Student: How can a binder cover a surface where oily side chains lie among histidines, threonines, positive charges and exposed loop backbone? That is the problem posed by this site on a group 1 truncated hemoglobin from an Acidobacteriota bacterium.

The target sequence is: MTHPVGTSLYARLGGYDALAAAVDDLLPRLQGDPQIGAYWKGHNTHTKARGRQMVLDFFVQALGGPAVYHGLDMKTAHHGLGITESDWAVMEGHAVAVLDKFGIQGREREEFLAAAASLKGDIVQGH

The starting minibinder, of 89 residues, is: MEENDRKFEEFREKYKDNPEFMAIFDRMEDEFAFGPINLYLALQIVEEMIKHGIKIDAEEVLEELKELFILPPGSEEIPEEIKKKLLGQ

Predicted starting complex, target first:
Amino acid sequence: MTHPVGTSLYARLGGYDALAAAVDDLLPRLQGDPQIGAYWKGHNTHTKARGRQMVLDFFVQALGGPAVYHGLDMKTAHHGLGITESDWAVMEGHAVAVLDKFGIQGREREEFLAAAASLKGDIVQGH
Amino acid sequence: MEENDRKFEEFREKYKDNPEFMAIFDRMEDEFAFGPINLYLALQIVEEMIKHGIKIDAEEVLEELKELFILPPGSEEIPEEIKKKLLGQ
């Protein structure tokens, strides 16, 4: 769960269009990564587009915005994939690169990375 | 155009008159699009069940898919151990 303060982190990051732009930058980095890109094997054009919208809905809701994520909870959604600590570090590196590209610094950056880190226990399983 | 676009369309065409398969197919393309499994291989598993005369209950299969640790990243084929379990061999 995000840490809402007076104005939501969602709003402080620039709202829906800013988050959508960030997600649209991030997902190709993950999907094209030589280590973690394999997690998208078996998807098609439709499921990648649907998955993109689901990621965006999740982040918008988690950061205090007006979307509702209707997919599987994070533990169920990642169960059985065998995502490792190393995989997580790769994903986190791409997320940092996106934050850098969009000029997200200071408290907003720290809050975003903490929110992402809170999901790690549900996502990382090892094998 | 994704290579898998053609593969998924082939499944839709082959099984369009099988309501249990199509219920699974539609959920794979929607709820499971962010999900824990190789979607194409999951559908291949369901196809193998049908080919071997196993009755499909879409909700039971979907619940099992949520619980299965079935596929390493990058898997191209249904593991032989999983095939044997599904076929009772």

Tutor: It has to bury nonpolar surface while finding partners for the polar groups it covers. All the structures and binding changes here are computed predictions, not measurements. Substitutions are always in the binder, and each variant is built on and compared with the best design so far.

Student: What about glutamate 2 to arginine in the first helix, with leucine 71 to serine and glutamate 76 to arginine in a loop?

Tutor: The calculation strongly disfavors this variant and finds no reliable pose. Glu2 and Glu76 form salt bridges with target Lys48 and Lys41, while Leu71 only grazes the target. Reversing both charges plausibly turns attraction into repulsion, though no substitution is isolated.

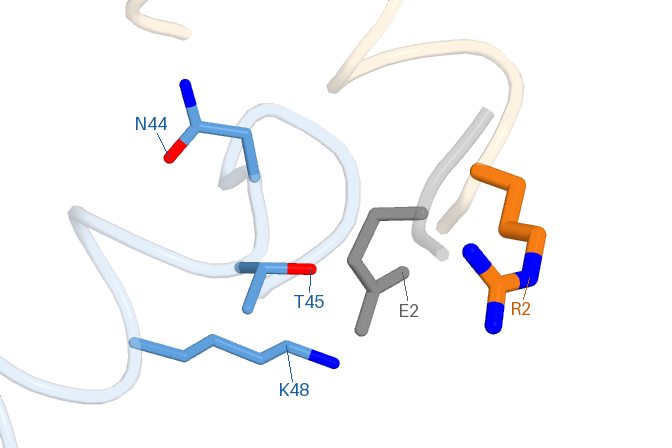
Glutamate 2 to arginine near target Asn44, Thr45 and Lys48, with the old side chain gray, the new one orange and target residues blue. The close-ups each come from a single predicted structure, whose polar contacts are dashed; the text counts only contacts that most of the models share.

Student: And phenylalanine 8 to aspartate, in the first helix?

Tutor: Predicted binding is essentially unchanged. The ring rests against target Asn44, which aspartate hardly reaches. The pose shifts, trading Glu2's salt bridge for a hydrogen bond from Asp30 to target His46, so gains may offset losses.

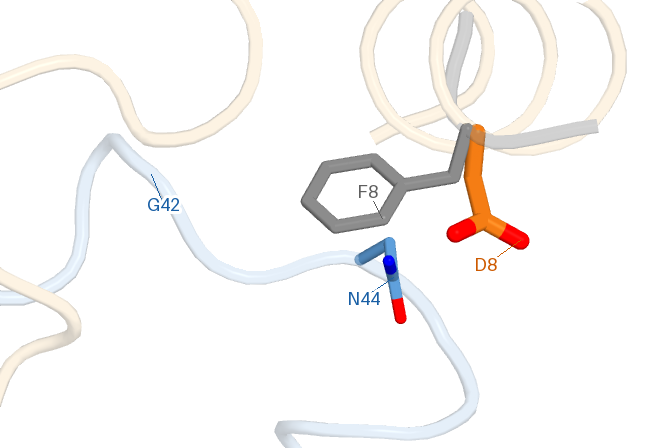
Phenylalanine 8 to aspartate, with target Gly42 and Asn44.

Student: Phenylalanine 34 to serine, in the loop after the second helix?

Tutor: The calculation has no real preference. The ring lies against target Met54, Val55, Met74 and Ala77. In a shifted pose, serine keeps Met54, meets Tyr69 and Gly71, and hydrogen-bonds to the backbone of Leu72, all on the target, perhaps compensating for lost nonpolar contact.

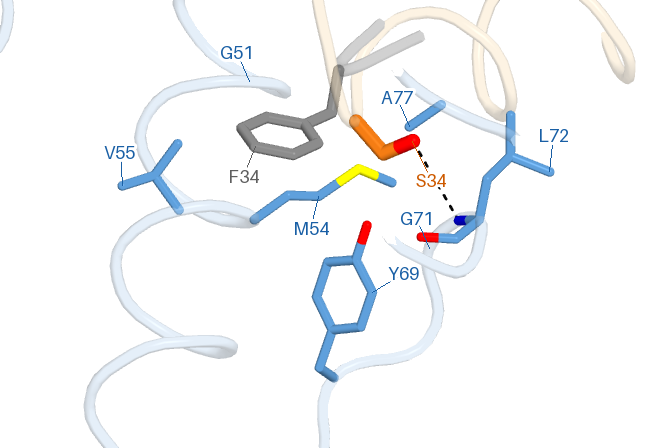
Phenylalanine 34 to serine, with target residues including Met54, Val55 and Leu72.

Student: What about methionine 22 to leucine in the second helix, isoleucine 37 to phenylalanine in the following loop, and tyrosine 40 to glutamate and glutamine 44 to arginine in the third helix?

Tutor: This variant is predicted to bind more tightly, and all four carry forward. Ile37 only brushes target Leu81, whereas Phe37 covers target Gly42, His43 and Thr47. Position 40 gives up its contacts with Gly42, Arg44 makes only glancing contact, and Leu22 has no steady partner. As the pose shifts, Phe34 reaches target Phe58 and Asn38 hydrogen-bonds to the backbone of target Ala77. The loop may fit more closely, but the credit belongs to the set.

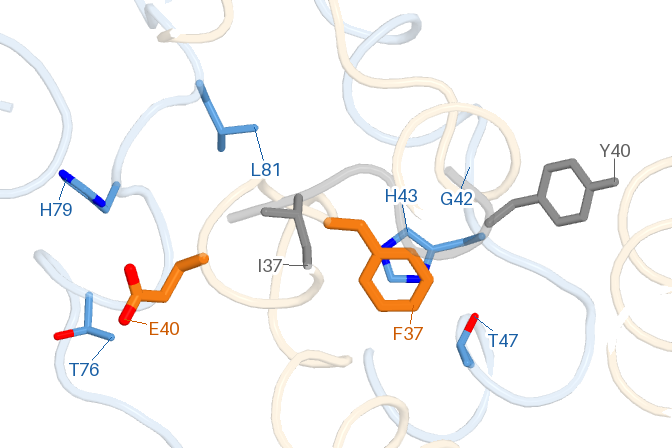
Isoleucine 37 to phenylalanine and tyrosine 40 to glutamate, with target Gly42, His43, Thr47, Thr76, His79 and Leu81.

Student: How does phenylalanine 8 to aspartate fare in this background?

Tutor: It is neither favored nor disfavored, and Phe8 stays. Contact with target Asn44 fades, and Glu29 loses its hydrogen bond to that residue. Neither seems essential.

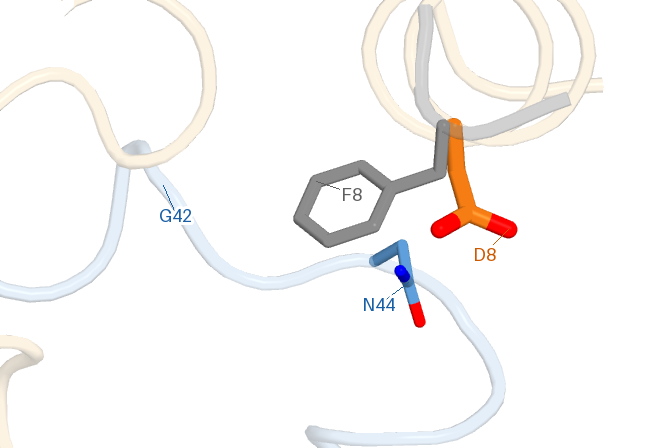
Phenylalanine 8 to aspartate beside target Gly42 and Asn44.

Student: Methionine 28 to alanine, in the second helix?

Tutor: That gives a better predicted binder, which becomes the best design so far. Neither side chain has a steady target contact, but Glu31 now meets target Leu72. The smaller residue may let the helix settle differently.

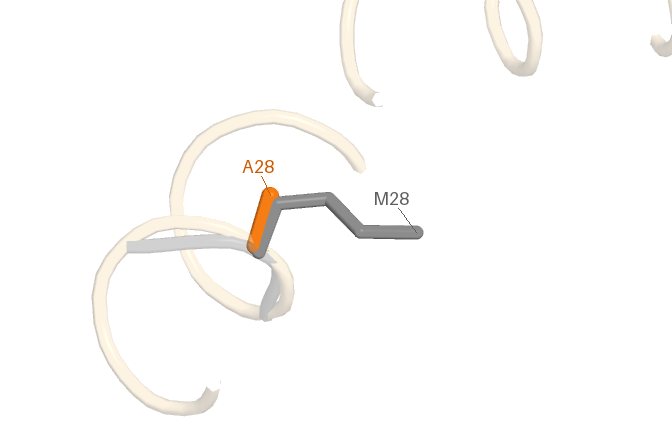
Methionine 28 to alanine, with no target residue close enough to draw.

Student: Next come phenylalanine 8 to asparagine, glutamate 31 to alanine, phenylalanine 34 to methionine and, in the fourth helix, leucine 68 to alanine.

Tutor: Together they are predicted to bind far more weakly. Phe34 now sits among target Met54, Val55, Phe58, Tyr69, Met74 and His78, and methionine holds none of them. Contacts from position 31 to target Leu72 and position 8 to target Asn44 fade, while position 68 stays marginal. Emptying the hydrophobic patch is a plausible contributor.

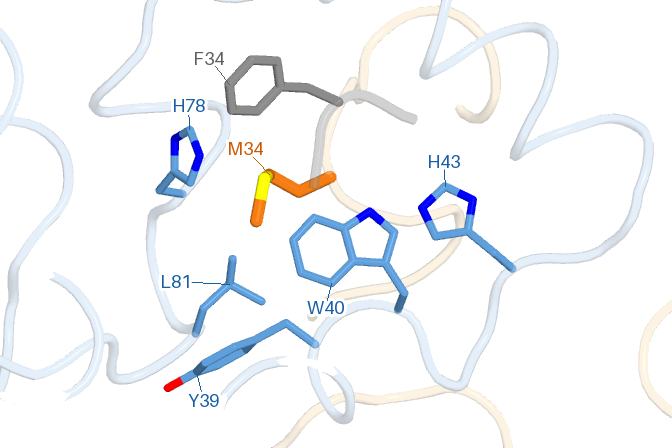
Phenylalanine 34 to methionine, with the old binder laid onto the new pose near target Tyr39, Trp40, His43, His78 and Leu81.

Student: What about asparagine 4 to glutamine and aspartate 5 to asparagine in the first helix, with phenylalanine 34 to tyrosine?

Tutor: The calculation disfavors them. Asn5 preserves the hydrogen bonds to target Thr45, while Gln4 bonds to the target backbone at Gly42 instead of Lys41 and His43. Of the ring's partners, Tyr34 keeps only Met54 and Tyr69. Its hydroxyl may fit poorly, though the other substitutions could contribute.

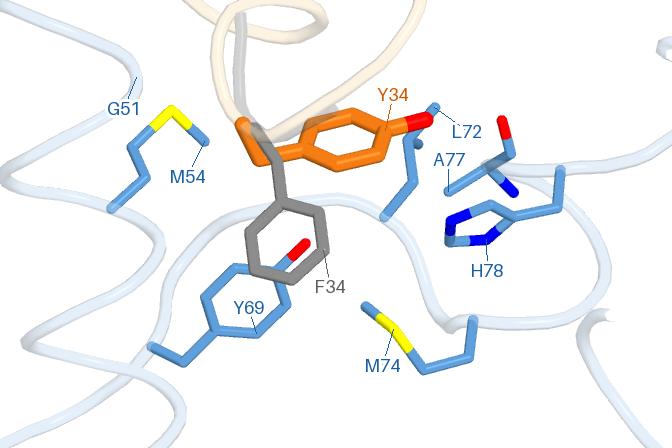
Phenylalanine 34 to tyrosine, with target residues including Met54, Tyr69, Met74 and His78.

Student: Alanine 33 to arginine at the end of the second helix, with proline 36 to leucine and serine 75 to valine in loops?

Tutor: This is a much poorer predicted binder, with no dependable pose. Ala33 fits against target Thr47 and Arg50, and Pro36 against target Tyr39, Trp40 and Leu81; Ser75 is peripheral. Arginine could crowd and repel Arg50, and losing proline could loosen the loop.

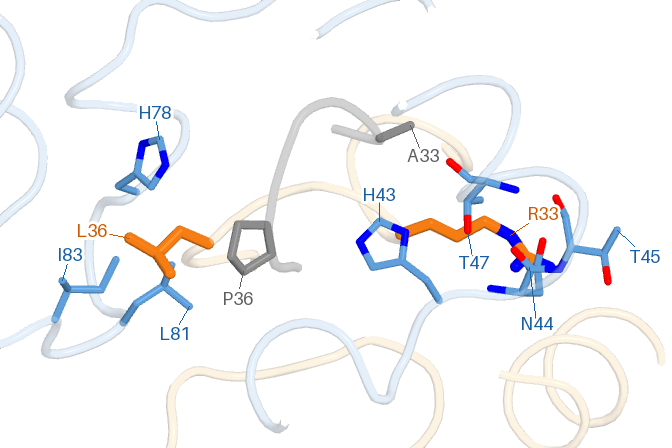
Alanine 33 to arginine and proline 36 to leucine, laid onto the earlier pose near target residues including Thr47 and Leu81.

Student: Methionine 49 to alanine, in the third helix?

Tutor: It is predicted to bind more weakly. Neither residue touches the target steadily, so the contacts don't explain it. Methionine may support the binder's own fold.

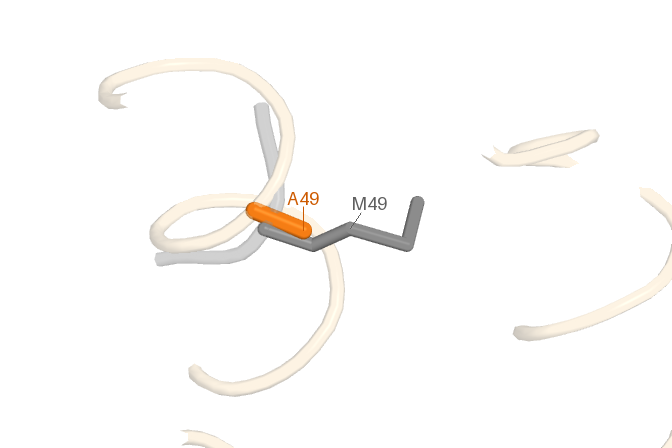
Methionine 49 to alanine, with no target residue within drawing range.

Student: Consider aspartate 30 to leucine in the second helix, plus phenylalanine 37 to methionine, asparagine 38 to leucine and proline 72 to tyrosine in loops.

Tutor: They are heavily disfavored, and the model cannot place the binder confidently. Asp30 bonds to target His46 and Arg50, and Asn38 to the backbone of target Thr76, Ala77 and His79. Leucine side chains cannot hydrogen-bond, which may strand those polar groups. The Phe37 ring goes too, as does Pro72, which touches target Tyr39 and Leu81.

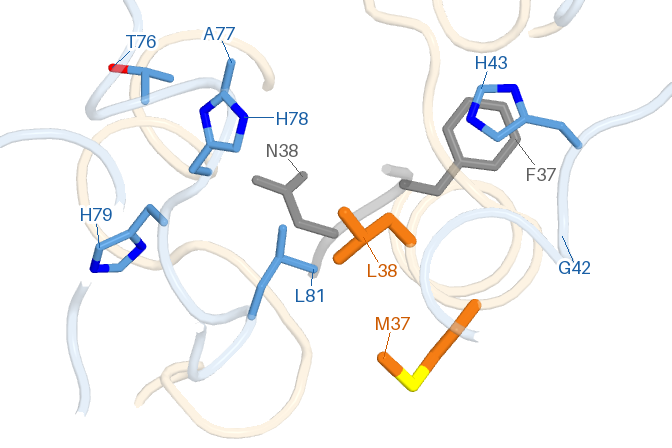
Asparagine 38 to leucine and phenylalanine 37 to methionine, laid onto the earlier pose near target Gly42, His43, Thr76 through His79 and Leu81.

Student: Phenylalanine 8 to leucine, phenylalanine 34 to methionine and proline 36 to tyrosine?

Tutor: Predicted binding is far weaker, and no trustworthy pose emerges. Position 8 tolerates aspartate, so suspicion falls more on replacing Phe34 and Pro36, which both meet nonpolar target surface.

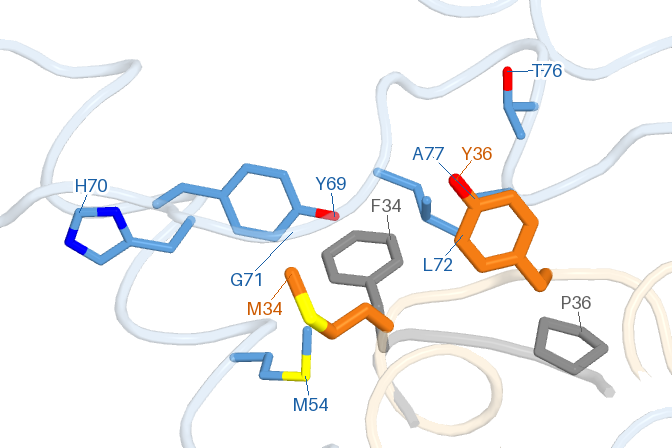
Phenylalanine 34 to methionine and proline 36 to tyrosine, laid onto the earlier pose near target residues including Met54, Tyr69 and Leu72.

Student: And phenylalanine 8 to aspartate, with alanine 42 to leucine in the third helix and alanine 58 to lysine in the fourth?

Tutor: The calculation favors this variant, making it the best design so far. Asp8 hardly reaches target Asn44, and positions 42 and 58 have no steady target contacts. Asn4 gains contact with target His43, but several other contacts lapse, so the interface offers little explanation. Since Asp8 alone is neutral in earlier backgrounds, the other two may help from within the binder.

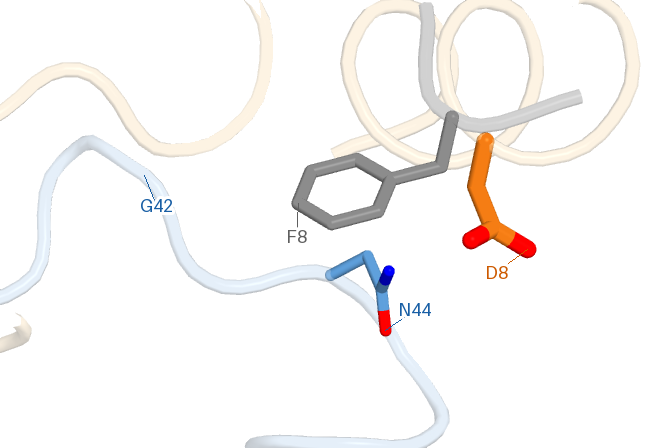
Phenylalanine 8 to aspartate near target Gly42 and Asn44.

Student: What about asparagine 4 to tyrosine, aspartate 5 to leucine, phenylalanine 34 to tyrosine and phenylalanine 37 to threonine?

Tutor: The result is a far poorer predicted binder without a settled pose. It replaces the residues that hydrogen-bond to target Lys41, His43 and Thr45, and alters both loop phenylalanines, probably disturbing several anchors at once.

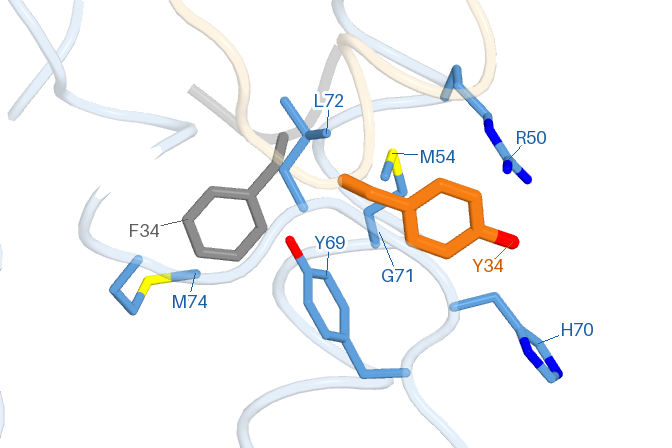
Phenylalanine 34 to tyrosine, laid onto the earlier pose near target residues including Met54, Tyr69 and Met74.

Student: Alanine 33 to tryptophan, leucine 68 to serine and proline 72 to tyrosine?

Tutor: These are strongly disfavored. Trp33 reaches beyond target Arg50 to Gly51, Met54 and Tyr69, but the pose shifts: Phe34 loses Met54, and Glu31 and Phe32 lose target Leu72. Ser68 and Tyr72 have no steady target contacts. Tryptophan may gain its contacts by displacing its neighbors.

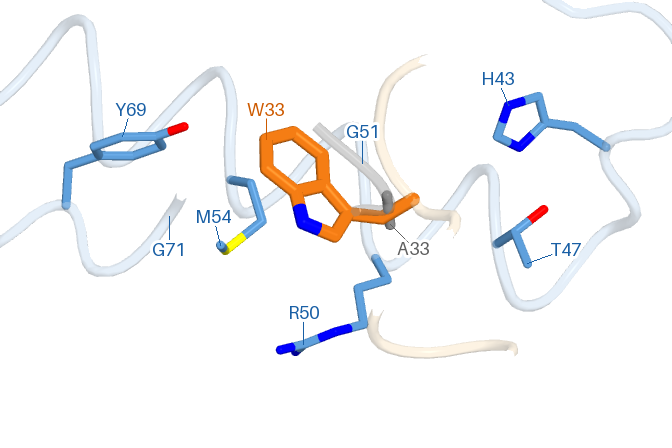
Alanine 33 to tryptophan, with target residues including Arg50, Gly51, Met54 and Tyr69.

Student: Aspartate 5 to lysine, phenylalanine 34 to leucine and, in the fourth helix, phenylalanine 69 to tyrosine?

Tutor: This variant is predicted to bind much more weakly, and its placement is uncertain. Lysine cannot accept hydrogen bonds from target Thr45 as aspartate can, and leucine may underfill the ring's patch. Binder Phe69 only skims target Gly42. Their separate effects are unknown.

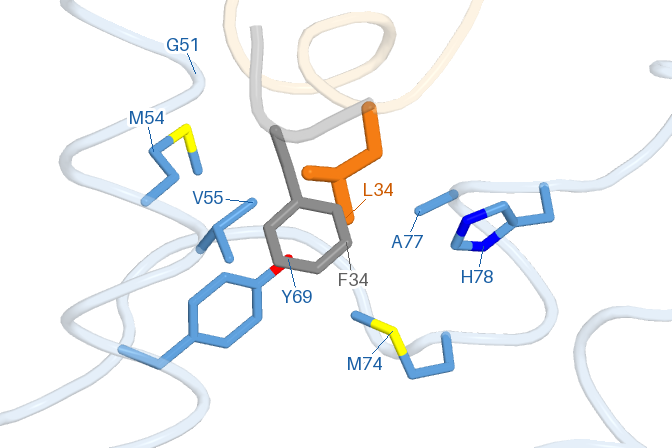
Phenylalanine 34 to leucine, with target residues including Met54, Val55, Tyr69 and Met74.

Student: Proline 72 to phenylalanine on its own?

Tutor: The calculation rates it about level, and proline stays. Position 72 loses target Tyr39 and Leu81, while Pro36 regains target Trp40. Pro72's contacts appear dispensable.

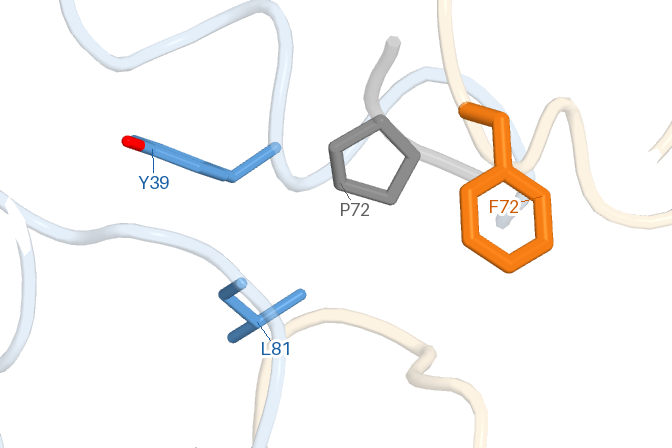
Proline 72 to phenylalanine, with target Tyr39 and Leu81.

Student: Asparagine 4 to alanine, with glutamate 29 to phenylalanine and alanine 33 to glutamine in the second helix?

Tutor: That makes a much poorer predicted binder. Ala4 loses the backbone hydrogen bonds to target Lys41 and His43, while Phe29 keeps contact with target Thr47. Gln33 trades target Arg50 for a bond to His43, and Phe34 loses target Met54. Asp30 gains a salt bridge to Arg50 but loses its bond to target His46, and the gains apparently fall short.

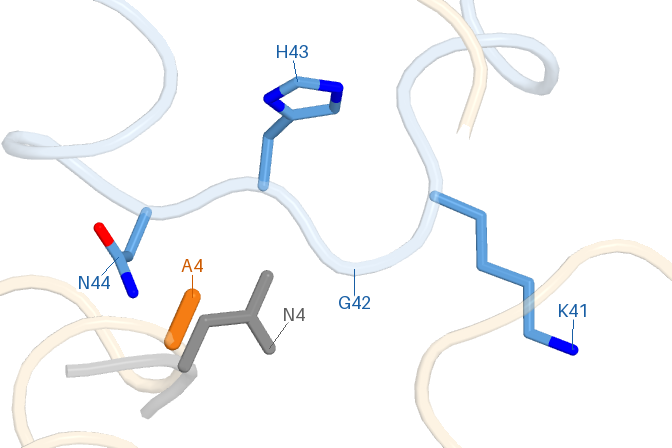
Asparagine 4 to alanine, with target Lys41, Gly42, His43 and Asn44.

Student: Phenylalanine 32 to methionine, in the second helix?

Tutor: Even alone, it is strongly disfavored. Methionine still touches target Leu72, but Glu31 no longer does. Asp30 loses its backbone hydrogen bond to target Arg50, and Glu40 its bond to target His79. The rigid ring may hold this region in register.

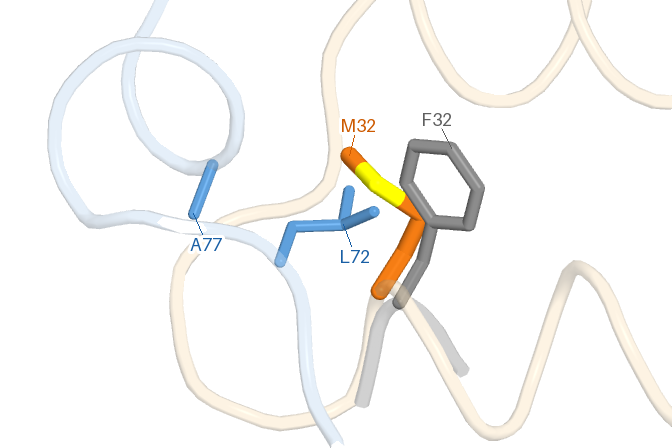
Phenylalanine 32 to methionine, with target Leu72 and Ala77.

Student: Where does that leave the design?

Tutor: The overall best carries Asp8, Leu22, Ala28, Phe37, Glu40, Leu42, Arg44 and Lys58. It is predicted to bind far more tightly than the start, with a confidently modelled interface.

Its sequence is: MEENDRKDEEFREKYKDNPEFLAIFDRAEDEFAFGPFNLELLLRIVEEMIKHGIKIDKEEVLEELKELFILPPGSEEIPEEIKKKLLGQ

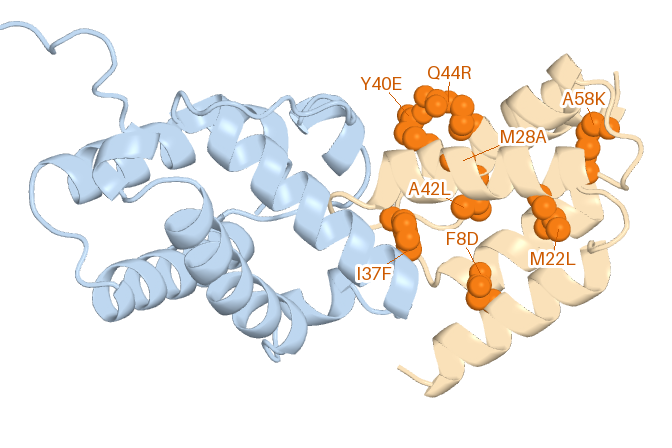
The final complex, with the target pale blue, the binder pale orange and side chains that differ from the start as orange spheres.

Student: So what does this target want from a binder?

Tutor: The predictions favor a nonpolar center held by hydrogen bonds. Phe32 meets target Leu72, Phe34 fills the patch around target Met54 and Phe58, and Phe37 covers target Gly42, His43 and Thr47, with compact Ala33 and Pro36 between them. Short polar side chains suit the surroundings: Asn4 and Asn38 for the target's loop backbone, Asp5 for its Thr45, and Asp30 for its His46 and Arg50. Away from the interface, alanine is favored at 28 and methionine at 49, while 8 and 72 tolerate the single substitutions tried.

The predictions argue against methionine at 32, bulk at 33 or 36, nonpolar replacements for the hydrogen-bonding residues, and positive charge facing the target's lysines or Arg50. Most of that rests on combined substitutions, and Phe34 is replaceable by serine in the starting design, so its apparent value depends on the surrounding fit.